Student: What is the target, and where is its site?

Tutor: It is bS18, a protein of the small ribosomal subunit. The site spans helices and loops, mixing charged and hydrophobic side chains.

Student: The target sequence is MKNRRVPRKKTNPLLGVGYVDYKDTDLLRRFISDRGKIRSRRVTGVTVQQQRQLARAIKNAREMALLPYSSRAR
The starting antibody Fv is VH: QVQLVQSGAEVKKPGSSVKVSCKASGGTFRKRLYSWVRQAPGQGLEWMGGISPITGKTNYAQKFQGRVTITADESTSTAYMELSSLRSEDTAVYYCARGSIFHSSLEFWGQGTLVTVSS VL: DIVMTQSPDSLAVSLGERATINCKSSQSLSLFDGGNNWLAWYQQKPGQPPKLLIYWASKRASGVPDRFSGSGSGTDFTLTISSLQAEDVAVYYCQQAFTYPYTFGQGTKVEIK

Computed backbone of the complex, before any changes:
């Protein structure tokens, strides 16, 4: 497999999680890069619905000043 | 600038309880996680538990479950750790510590509170 | 509980030389490939509280000199002091912040040879 990544099974890190709470900032931080971007489903393996829940929860947490906005925050 | 100031040293008898305070200043108290870490003389660091003031949710290390109670008072920006049924091996310096908004690793530490348990 | 094991327990290094401390976790500290590694390093000098050096395995905390660097991923992590200074004599701890309880390694004492 020169220059091609071997596909591998990704374990969904939100398996069994029914609700993504914007106040659970420790959980939300797991899905945010060091640059503040929400990591893609390609990397995390969450479902489309879970990705939507994460995006909504992260947006809400940022509006409540519980998480930083997408920037070069240190 | 964030500062964590702890209550003073205490001498306790076995079987009693101690409650250590940690007053936070220079930042938003309710929007951060607070941890309690202890260190017995000559020993390493031991994470005891933590609290989220905004949710009131606590997490305790199993070793202390049932003996430790961590609380927060938003009106005074103060976190508390109470350890009951004290034994001589509970003699240690007790630290409070707080993570930053970005990474939650313990960036800010109190000065420590020595608790001595002796007959 | 995730067990954090440091090696060596103590280390003697000449001034200006490289010091290397290893930390191994009993399970991965990353939630998924490409995610952060939830590993921190602390420095503690006698009579002082611990000081955060490194978070996310490799990011230096504010005010930490460039001679301190962290590396590794998954279960194997390293703290490197590229040129040991006299003020670096301390005990160093790794800590996982991946899952409760947020356990520490046993510590590594660094001394001047």
């Amino acid at each position: 497999m020169k220059n091609r990544r071997v596909p591998r099974k990704k374990t969904n890190p939100l398996l069994g999680v029914g609700y993504v709470d914007y106040k659970d900032t420790d959980l939300l931080r797991r899905f945010i890069s060091d640059r503040g971007k929400i990591r893609s489903r390609r990397v995390t393996g969450v479902t489309v619905q879970q990705q939507r829940q994460l995006a909504r929860a992260i947006k809400n947490a940022r509006e409540m000043a519980l998480l930083p906005y997408s920037s070069r925050a240190r | 600038q964030v500062q964590l100031v702890q209550s003073g040293a205490e001498v306790k008898k076995p079987g009693s309880s101690v409650k250590v305070s940690c007053k936070a200043s220079g930042g938003t108290f309710r929007k951060r996680l607070y941890s309690w870490v202890r260190q017995a003389p000559g020993q390493g660091l031991e994470w005891m538990g933590g609290i989220s003031p905004i949710t009131g949710k606590t997490n305790y290390a199993q070793k202390f479950q049932g003996r430790v109670t961590i609380t927060a008072d938003e009106s005074t920006s103060t976190a508390y750790m109470e350890l009951s049924s004290l034994r001589s091996e509970d003699t240690a310096v007790y630290y409070c510590a707080r993570g930053s908004i970005f990474h939650s690793s313990l960036e800010f530490w109190g000065q420590g509170t020595l608790v001595t348990v002796s007959s | 509980d995730i067990v954090m094991t440091q090696s060596p327990d103590s280390l003697a290094v000449s001034l200006g030389e490289r010091a290397t401390i290893n930390c191994k976790s009993s399970q991965s500290l990353s939630l998924f490939d490409g995610g952060n590694n939830w590993l921190a390093w602390y420095q503690q000098k006698p009579g002082q509280p611990p000081k955060l050096l490194i978070y996310w395995a490799s990011k230096r905390a504010s005010g930490v000199p460039d001679r301190f660097s962290g590396s590794g991923s998954g279960t194997d992590f390293t703290l490197t002091i590229s040129s040991l200074q006299a003020e670096d004599v301390a005990v160093y701890y790794c800590q996982q912040a991946f899952t409760y309880p947020y356990t520490f390694g046993q510590g590594t004492k660094v001394e001047i040879k």

Tutor: All structures and outcomes here are computed, and none is measured. H: and L: mark the heavy and light chains, each numbered sequentially; unprefixed residues are the target's. The best design so far is the incumbent, and each new design builds on it.

Student: What do H:L33->K, L:G34->W and L:G35->Q do? H:L33 in CDR-H1 grazes D26. In CDR-L1, L:G34 hydrogen-bonds to R39 through its backbone, and L:G35 brushes R39.

Tutor: Predicted affinity is about unchanged, so the incumbent stays. The lysine forms a salt bridge with D26, the tryptophan packs against I32, S33 and R39, and the glutamine bonds to R30's backbone. Lost contacts, including those of L:F32 with R30 and R39, may offset these gains.

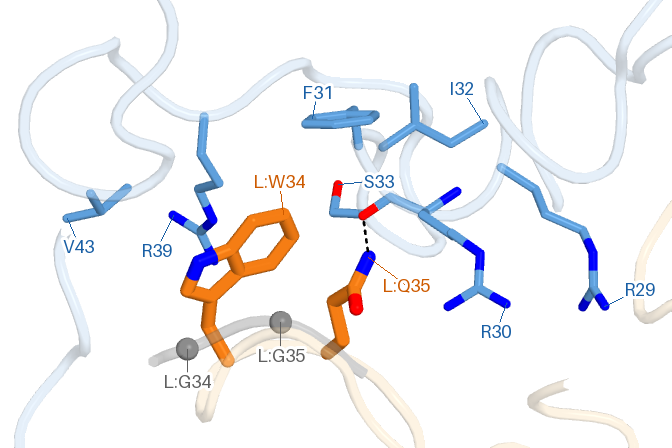
L:G34->W and L:G35->Q near R30, I32, S33 and R39, with old side chains gray, new ones orange and target residues blue. Here and below, any dashes link polar atoms that lie close in one sampled model; a bond that most other predictions lack is treated as absent in the text.

Student: And H:F102->L with L:Y102->T? H:F102 in CDR-H3 rests against P68, A73 and R74, while L:Y102 in CDR-L3 skims D26 and R30.

Tutor: The modelled interaction gets stronger, and both are kept. The leucine retains P68 and adds a backbone hydrogen bond to R29; the threonine has no steady contact. Smaller side chains may let the loops settle, but neither mutation is isolated.

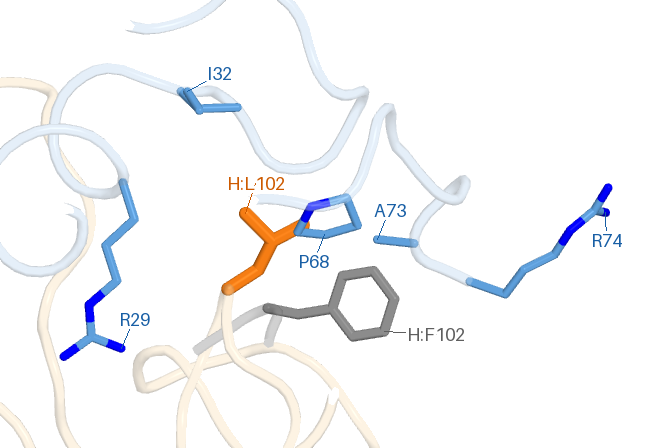
H:F102->L with R29, P68, A73 and R74.

Student: What about H:I101->T in CDR-H3, whose backbone bonds to R29?

Tutor: Predicted affinity is lower. The bond survives, but L:F98 stops packing on R30. Threonine probably suits the nearby hydrophobic L66, L67 and P68 less well.

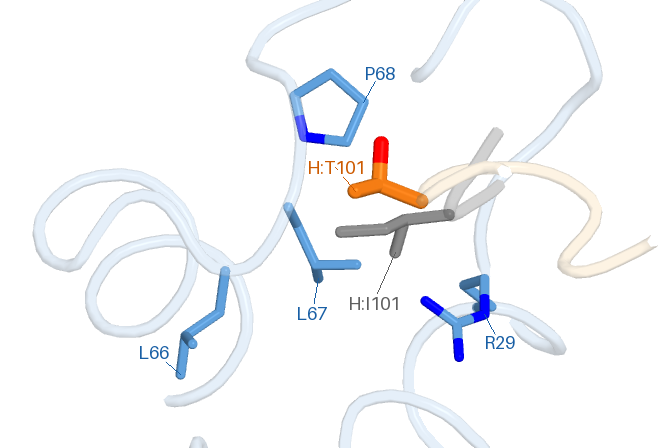
H:I101->T with R29, L66, L67 and P68.

Student: L:L31->Q, L:F32->T and L:R60->K? Both CDR-L1 residues pack against P13, R30 and F31, and L:F32 also reaches R39, V43 and T44. L:R60 in CDR-L2 has no steady partner.

Tutor: The modelled interaction gets much weaker, with no reliable pose. Stripping a hydrophobic pair from this patch is the likeliest cause.

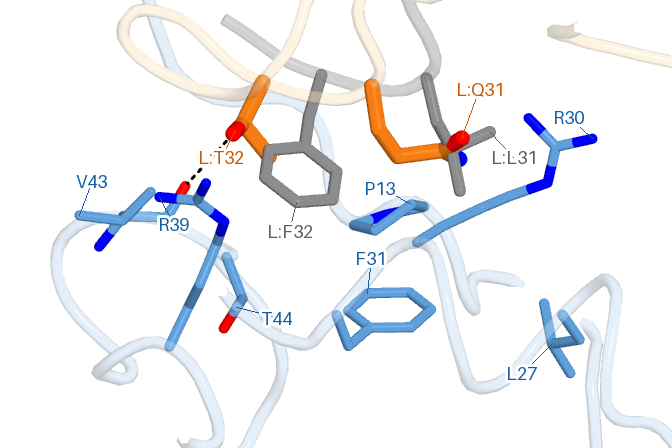
L:L31->Q and L:F32->T with P13, R30, F31, R39, V43 and T44.

Student: H:L102->R with L:G34->Y? The leucine contacts R29 and P68, and the glycine R39.

Tutor: Predicted affinity is far lower, and the binder cannot be placed confidently. Added charge near R29 or bulk in CDR-L1 could be responsible.

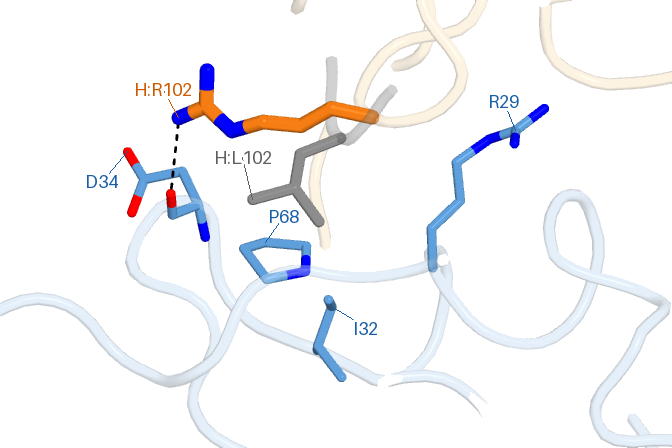
H:L102->R with R29, I32, D34 and P68.

Student: What of H:S52->K in CDR-H2, where serine makes no lasting contact?

Tutor: Predicted affinity is higher, making this the incumbent. The lysine hydrogen-bonds to T25 and forms a salt bridge with D26, apparently supplying the reach and charge that serine lacks.

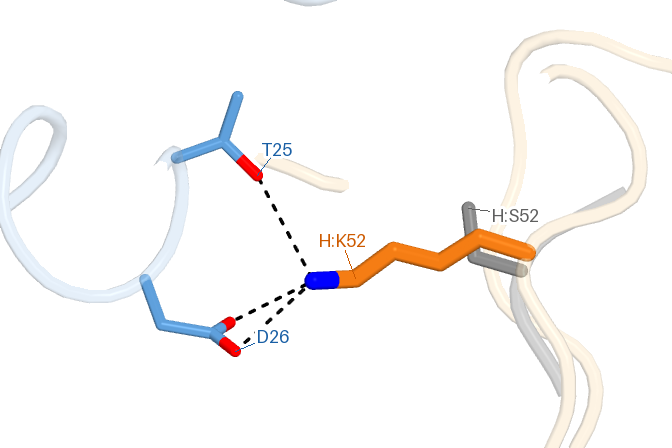
H:S52->K with T25 and D26.

Student: H:I54->F, H:I101->T and L:T102->R? H:I54 in CDR-H2 lies against A65 and L66, H:I101 bonds to R29, and L:T102 has no steady partner.

Tutor: The modelled interaction gets weaker. The phenylalanine covers K23, M64 and L66, but the threonine loses the R29 bond and the arginine sits near R29's like charge. Those costs may outweigh the packing.

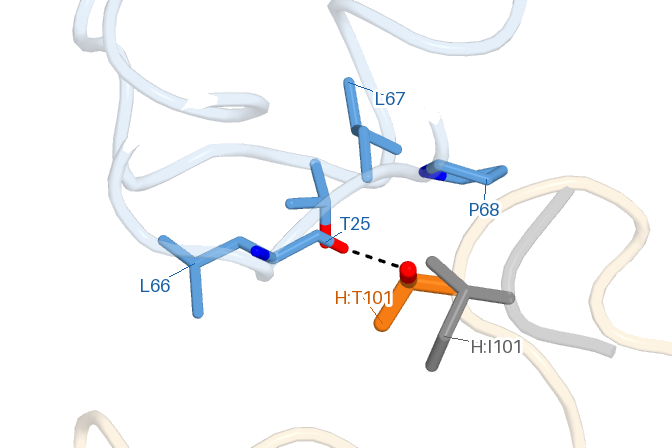
H:I101->T with T25, L66, L67 and P68.

Student: H:T55->S in CDR-H2, where threonine just brushes L66?

Tutor: Predicted affinity is lower. Serine has no steady contact and the pose shifts; so faint a lost contact hardly explains the result.

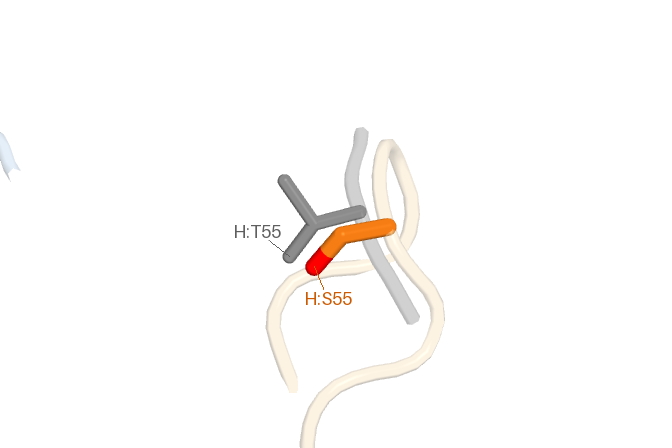
H:T55->S, with the old binder laid onto the new pose and no target residue close enough to draw.

Student: How does H:I101->T alone fare on this incumbent, where isoleucine still bonds to R29?

Tutor: Again the modelled interaction gets weaker. The backbone bond persists, which points to the side chain's size or polarity.

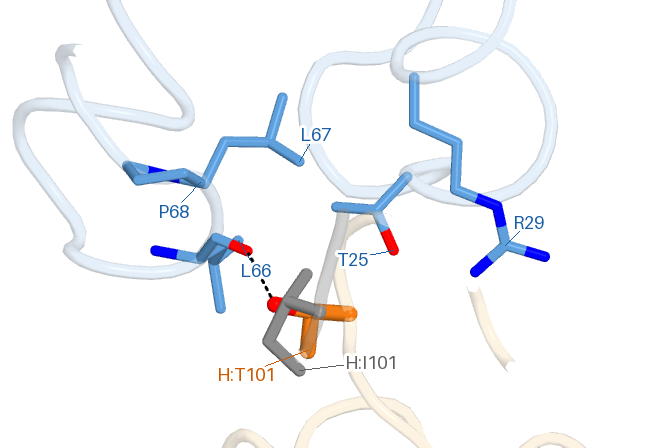
H:I101->T with T25, R29, L66, L67 and P68.

Student: H:L102->F, L:F32->H and L:A97->G? The leucine contacts R29, P68 and S71, L:F32 covers the F31 and V43 patch, and L:A97 in CDR-L3 grazes R29.

Tutor: Predicted affinity is much lower, and no dependable pose emerges. Polar histidine may suit that patch poorly, though the other mutations could contribute.

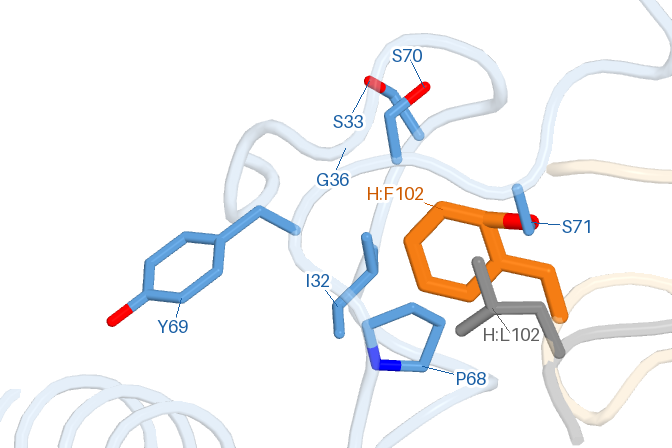
H:L102->F with P68, Y69, S70 and S71.

Student: Suppose H:L102->F comes with H:S104->R and L:K59->E. Alongside the leucine's R29, P68 and S71 contacts, H:S104 in CDR-H3 hydrogen-bonds to R29, and L:K59 in CDR-L2 pairs with D34.

Tutor: The modelled interaction gets far weaker. The phenylalanine keeps those contacts. The arginine pairs with D26 but approaches R30, and the glutamate pairs with R72 but faces D34. Repulsion plausibly outweighs the new salt bridges.

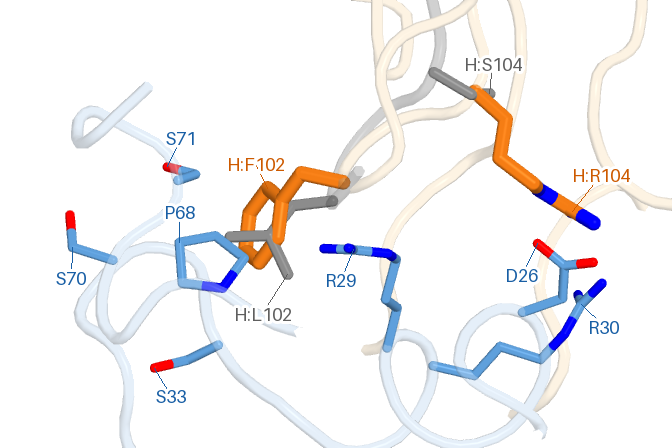
H:L102->F and H:S104->R with D26, R29, R30 and P68.

Student: And H:L102->D, H:S104->D and L:D33->A? Both heavy-chain residues bond to R29, the leucine also packs against P68 and S71, and L:D33 in CDR-L1 skims V43.

Tutor: Predicted affinity is far lower. The pose moves, H:D102 only grazes R29 and P68, and L:A33 still skims V43. H:D104 bridges to R29 and R30 but lies near D26. These interleaved charges seem hard to satisfy.

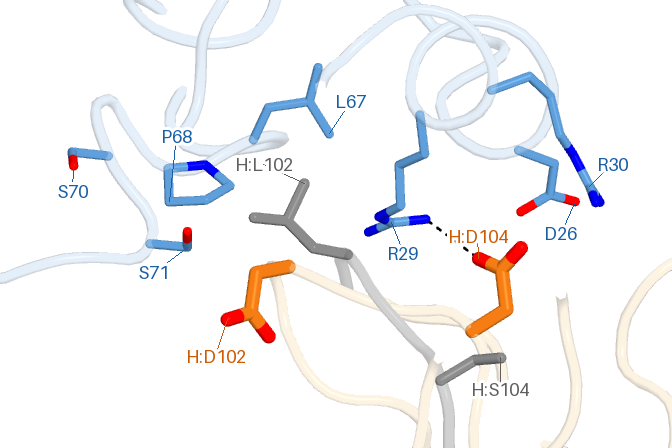
H:L102->D and H:S104->D with D26, R29, R30 and P68.

Student: H:L102->R by itself, replacing the leucine at R29, P68 and S71?

Tutor: The modelled interaction gets weaker. Arginine keeps P68 and bonds to D34's backbone, but the pose shifts, and hydrogen bonds to R29 and T25 disappear. A long, charged side chain probably fits poorly here.

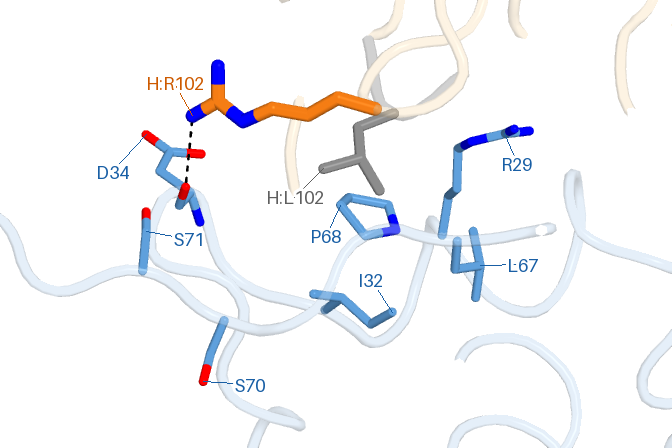
H:L102->R with R29, D34 and P68.

Student: H:K31->L, H:L33->D and H:I54->F? In CDR-H1, H:K31 brushes A65 and H:L33 has no steady contact; H:I54 packs against A65 and L66.

Tutor: Predicted affinity is higher, and all three carry forward. The leucine meets L66, and the phenylalanine spreads over Y22, K23, M64 and L66. Broader packing may outweigh placing aspartate near D26, but no mutation can be credited alone.

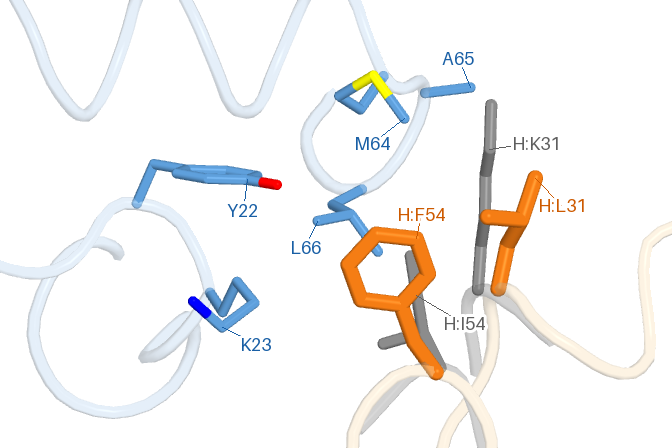
H:I54->F and H:K31->L near Y22, K23, M64 and L66, with the old binder laid onto the new pose.

Student: H:D33->S with H:K52->I? The aspartate sits near D26, while the lysine pairs with D26 and lies near R29.

Tutor: The modelled interaction gets much weaker. Neither replacement holds a contact, and H:F54 loses Y22. Losing the salt bridge likely costs more than relieving repulsion gains.

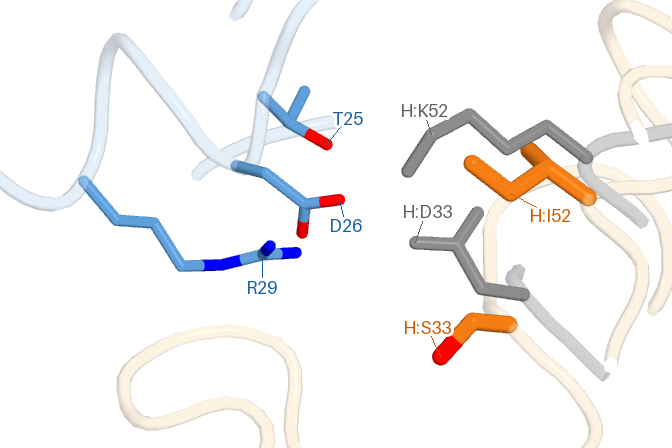
H:D33->S and H:K52->I with T25, D26 and R29.

Student: H:T55->S with L:F98->L? The threonine now packs against K23, and L:F98 in CDR-L3 both packs against R30 and bonds to it through its backbone.

Tutor: Predicted affinity holds about level, so the incumbent remains. Packing fades at both positions, but the backbone bond stays and L:A97 adds another to R30, perhaps compensating.

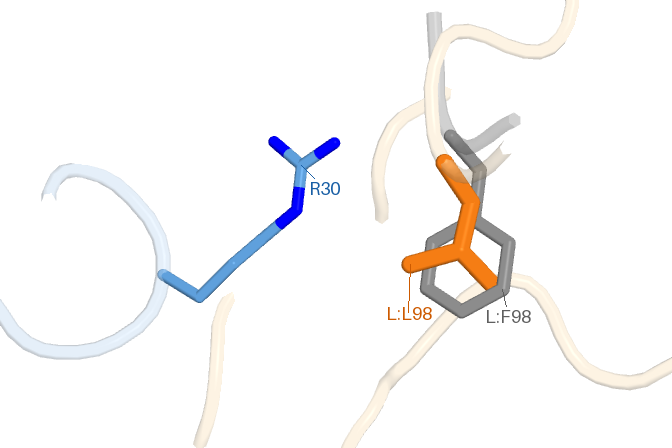
L:F98->L with R30.

Student: H:L31->K with H:K52->I, where leucine touches L66 and lysine pairs with D26?

Tutor: Predicted affinity is lower. H:K31 bonds to M64's backbone and packs against A65 and L66, but H:I52 finds no partner. The missing salt bridge is again the likely cost.

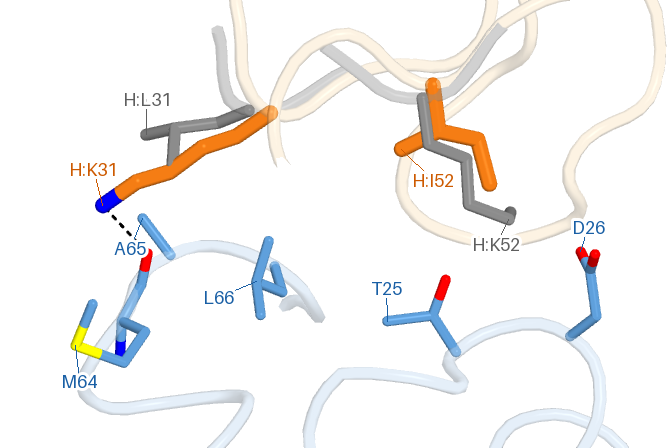
H:L31->K and H:K52->I with D26, M64, A65 and L66.

Student: Which design is best overall?

Tutor: The one carrying H:K31->L, H:L33->D, H:S52->K, H:I54->F, H:F102->L and L:Y102->T. Its predicted affinity is far higher than at the start, with a moderately confident interface.
Its sequence is VH: QVQLVQSGAEVKKPGSSVKVSCKASGGTFRLRDYSWVRQAPGQGLEWMGGIKPFTGKTNYAQKFQGRVTITADESTSTAYMELSSLRSEDTAVYYCARGSILHSSLEFWGQGTLVTVSS VL: DIVMTQSPDSLAVSLGERATINCKSSQSLSLFDGGNNWLAWYQQKPGQPPKLLIYWASKRASGVPDRFSGSGSGTDFTLTISSLQAEDVAVYYCQQAFTYPTTFGQGTKVEIK

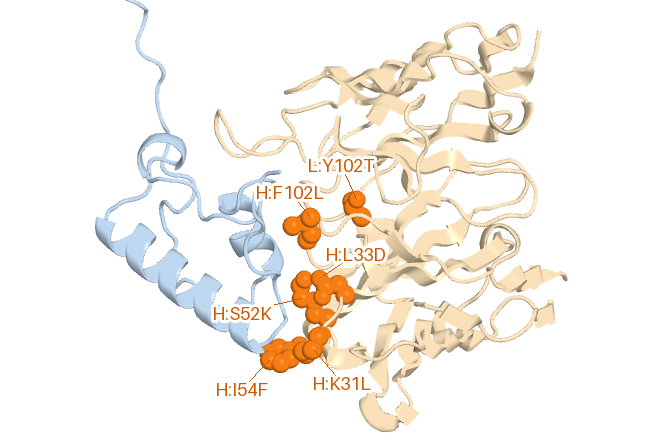
The whole final complex, with the target pale blue, the binder pale orange and side chains differing from the start as orange spheres.

Student: So what does this target want?

Tutor: The predictions favor lysine at H:52 to pair with D26, and isoleucine over threonine at H:101, beside L66, L67 and P68. Leucine suits H:102 against P68. Evidence from combined mutations supports hydrophobic L:L31 and L:F32 over P13, R30, F31 and V43, H:F54 and H:L31 around L66, and L:K59 opposite D34. They disfavor polar replacements in that CDR-L1 pair and charges at H:102 or H:104, where a new salt bridge can bring a like charge close as well.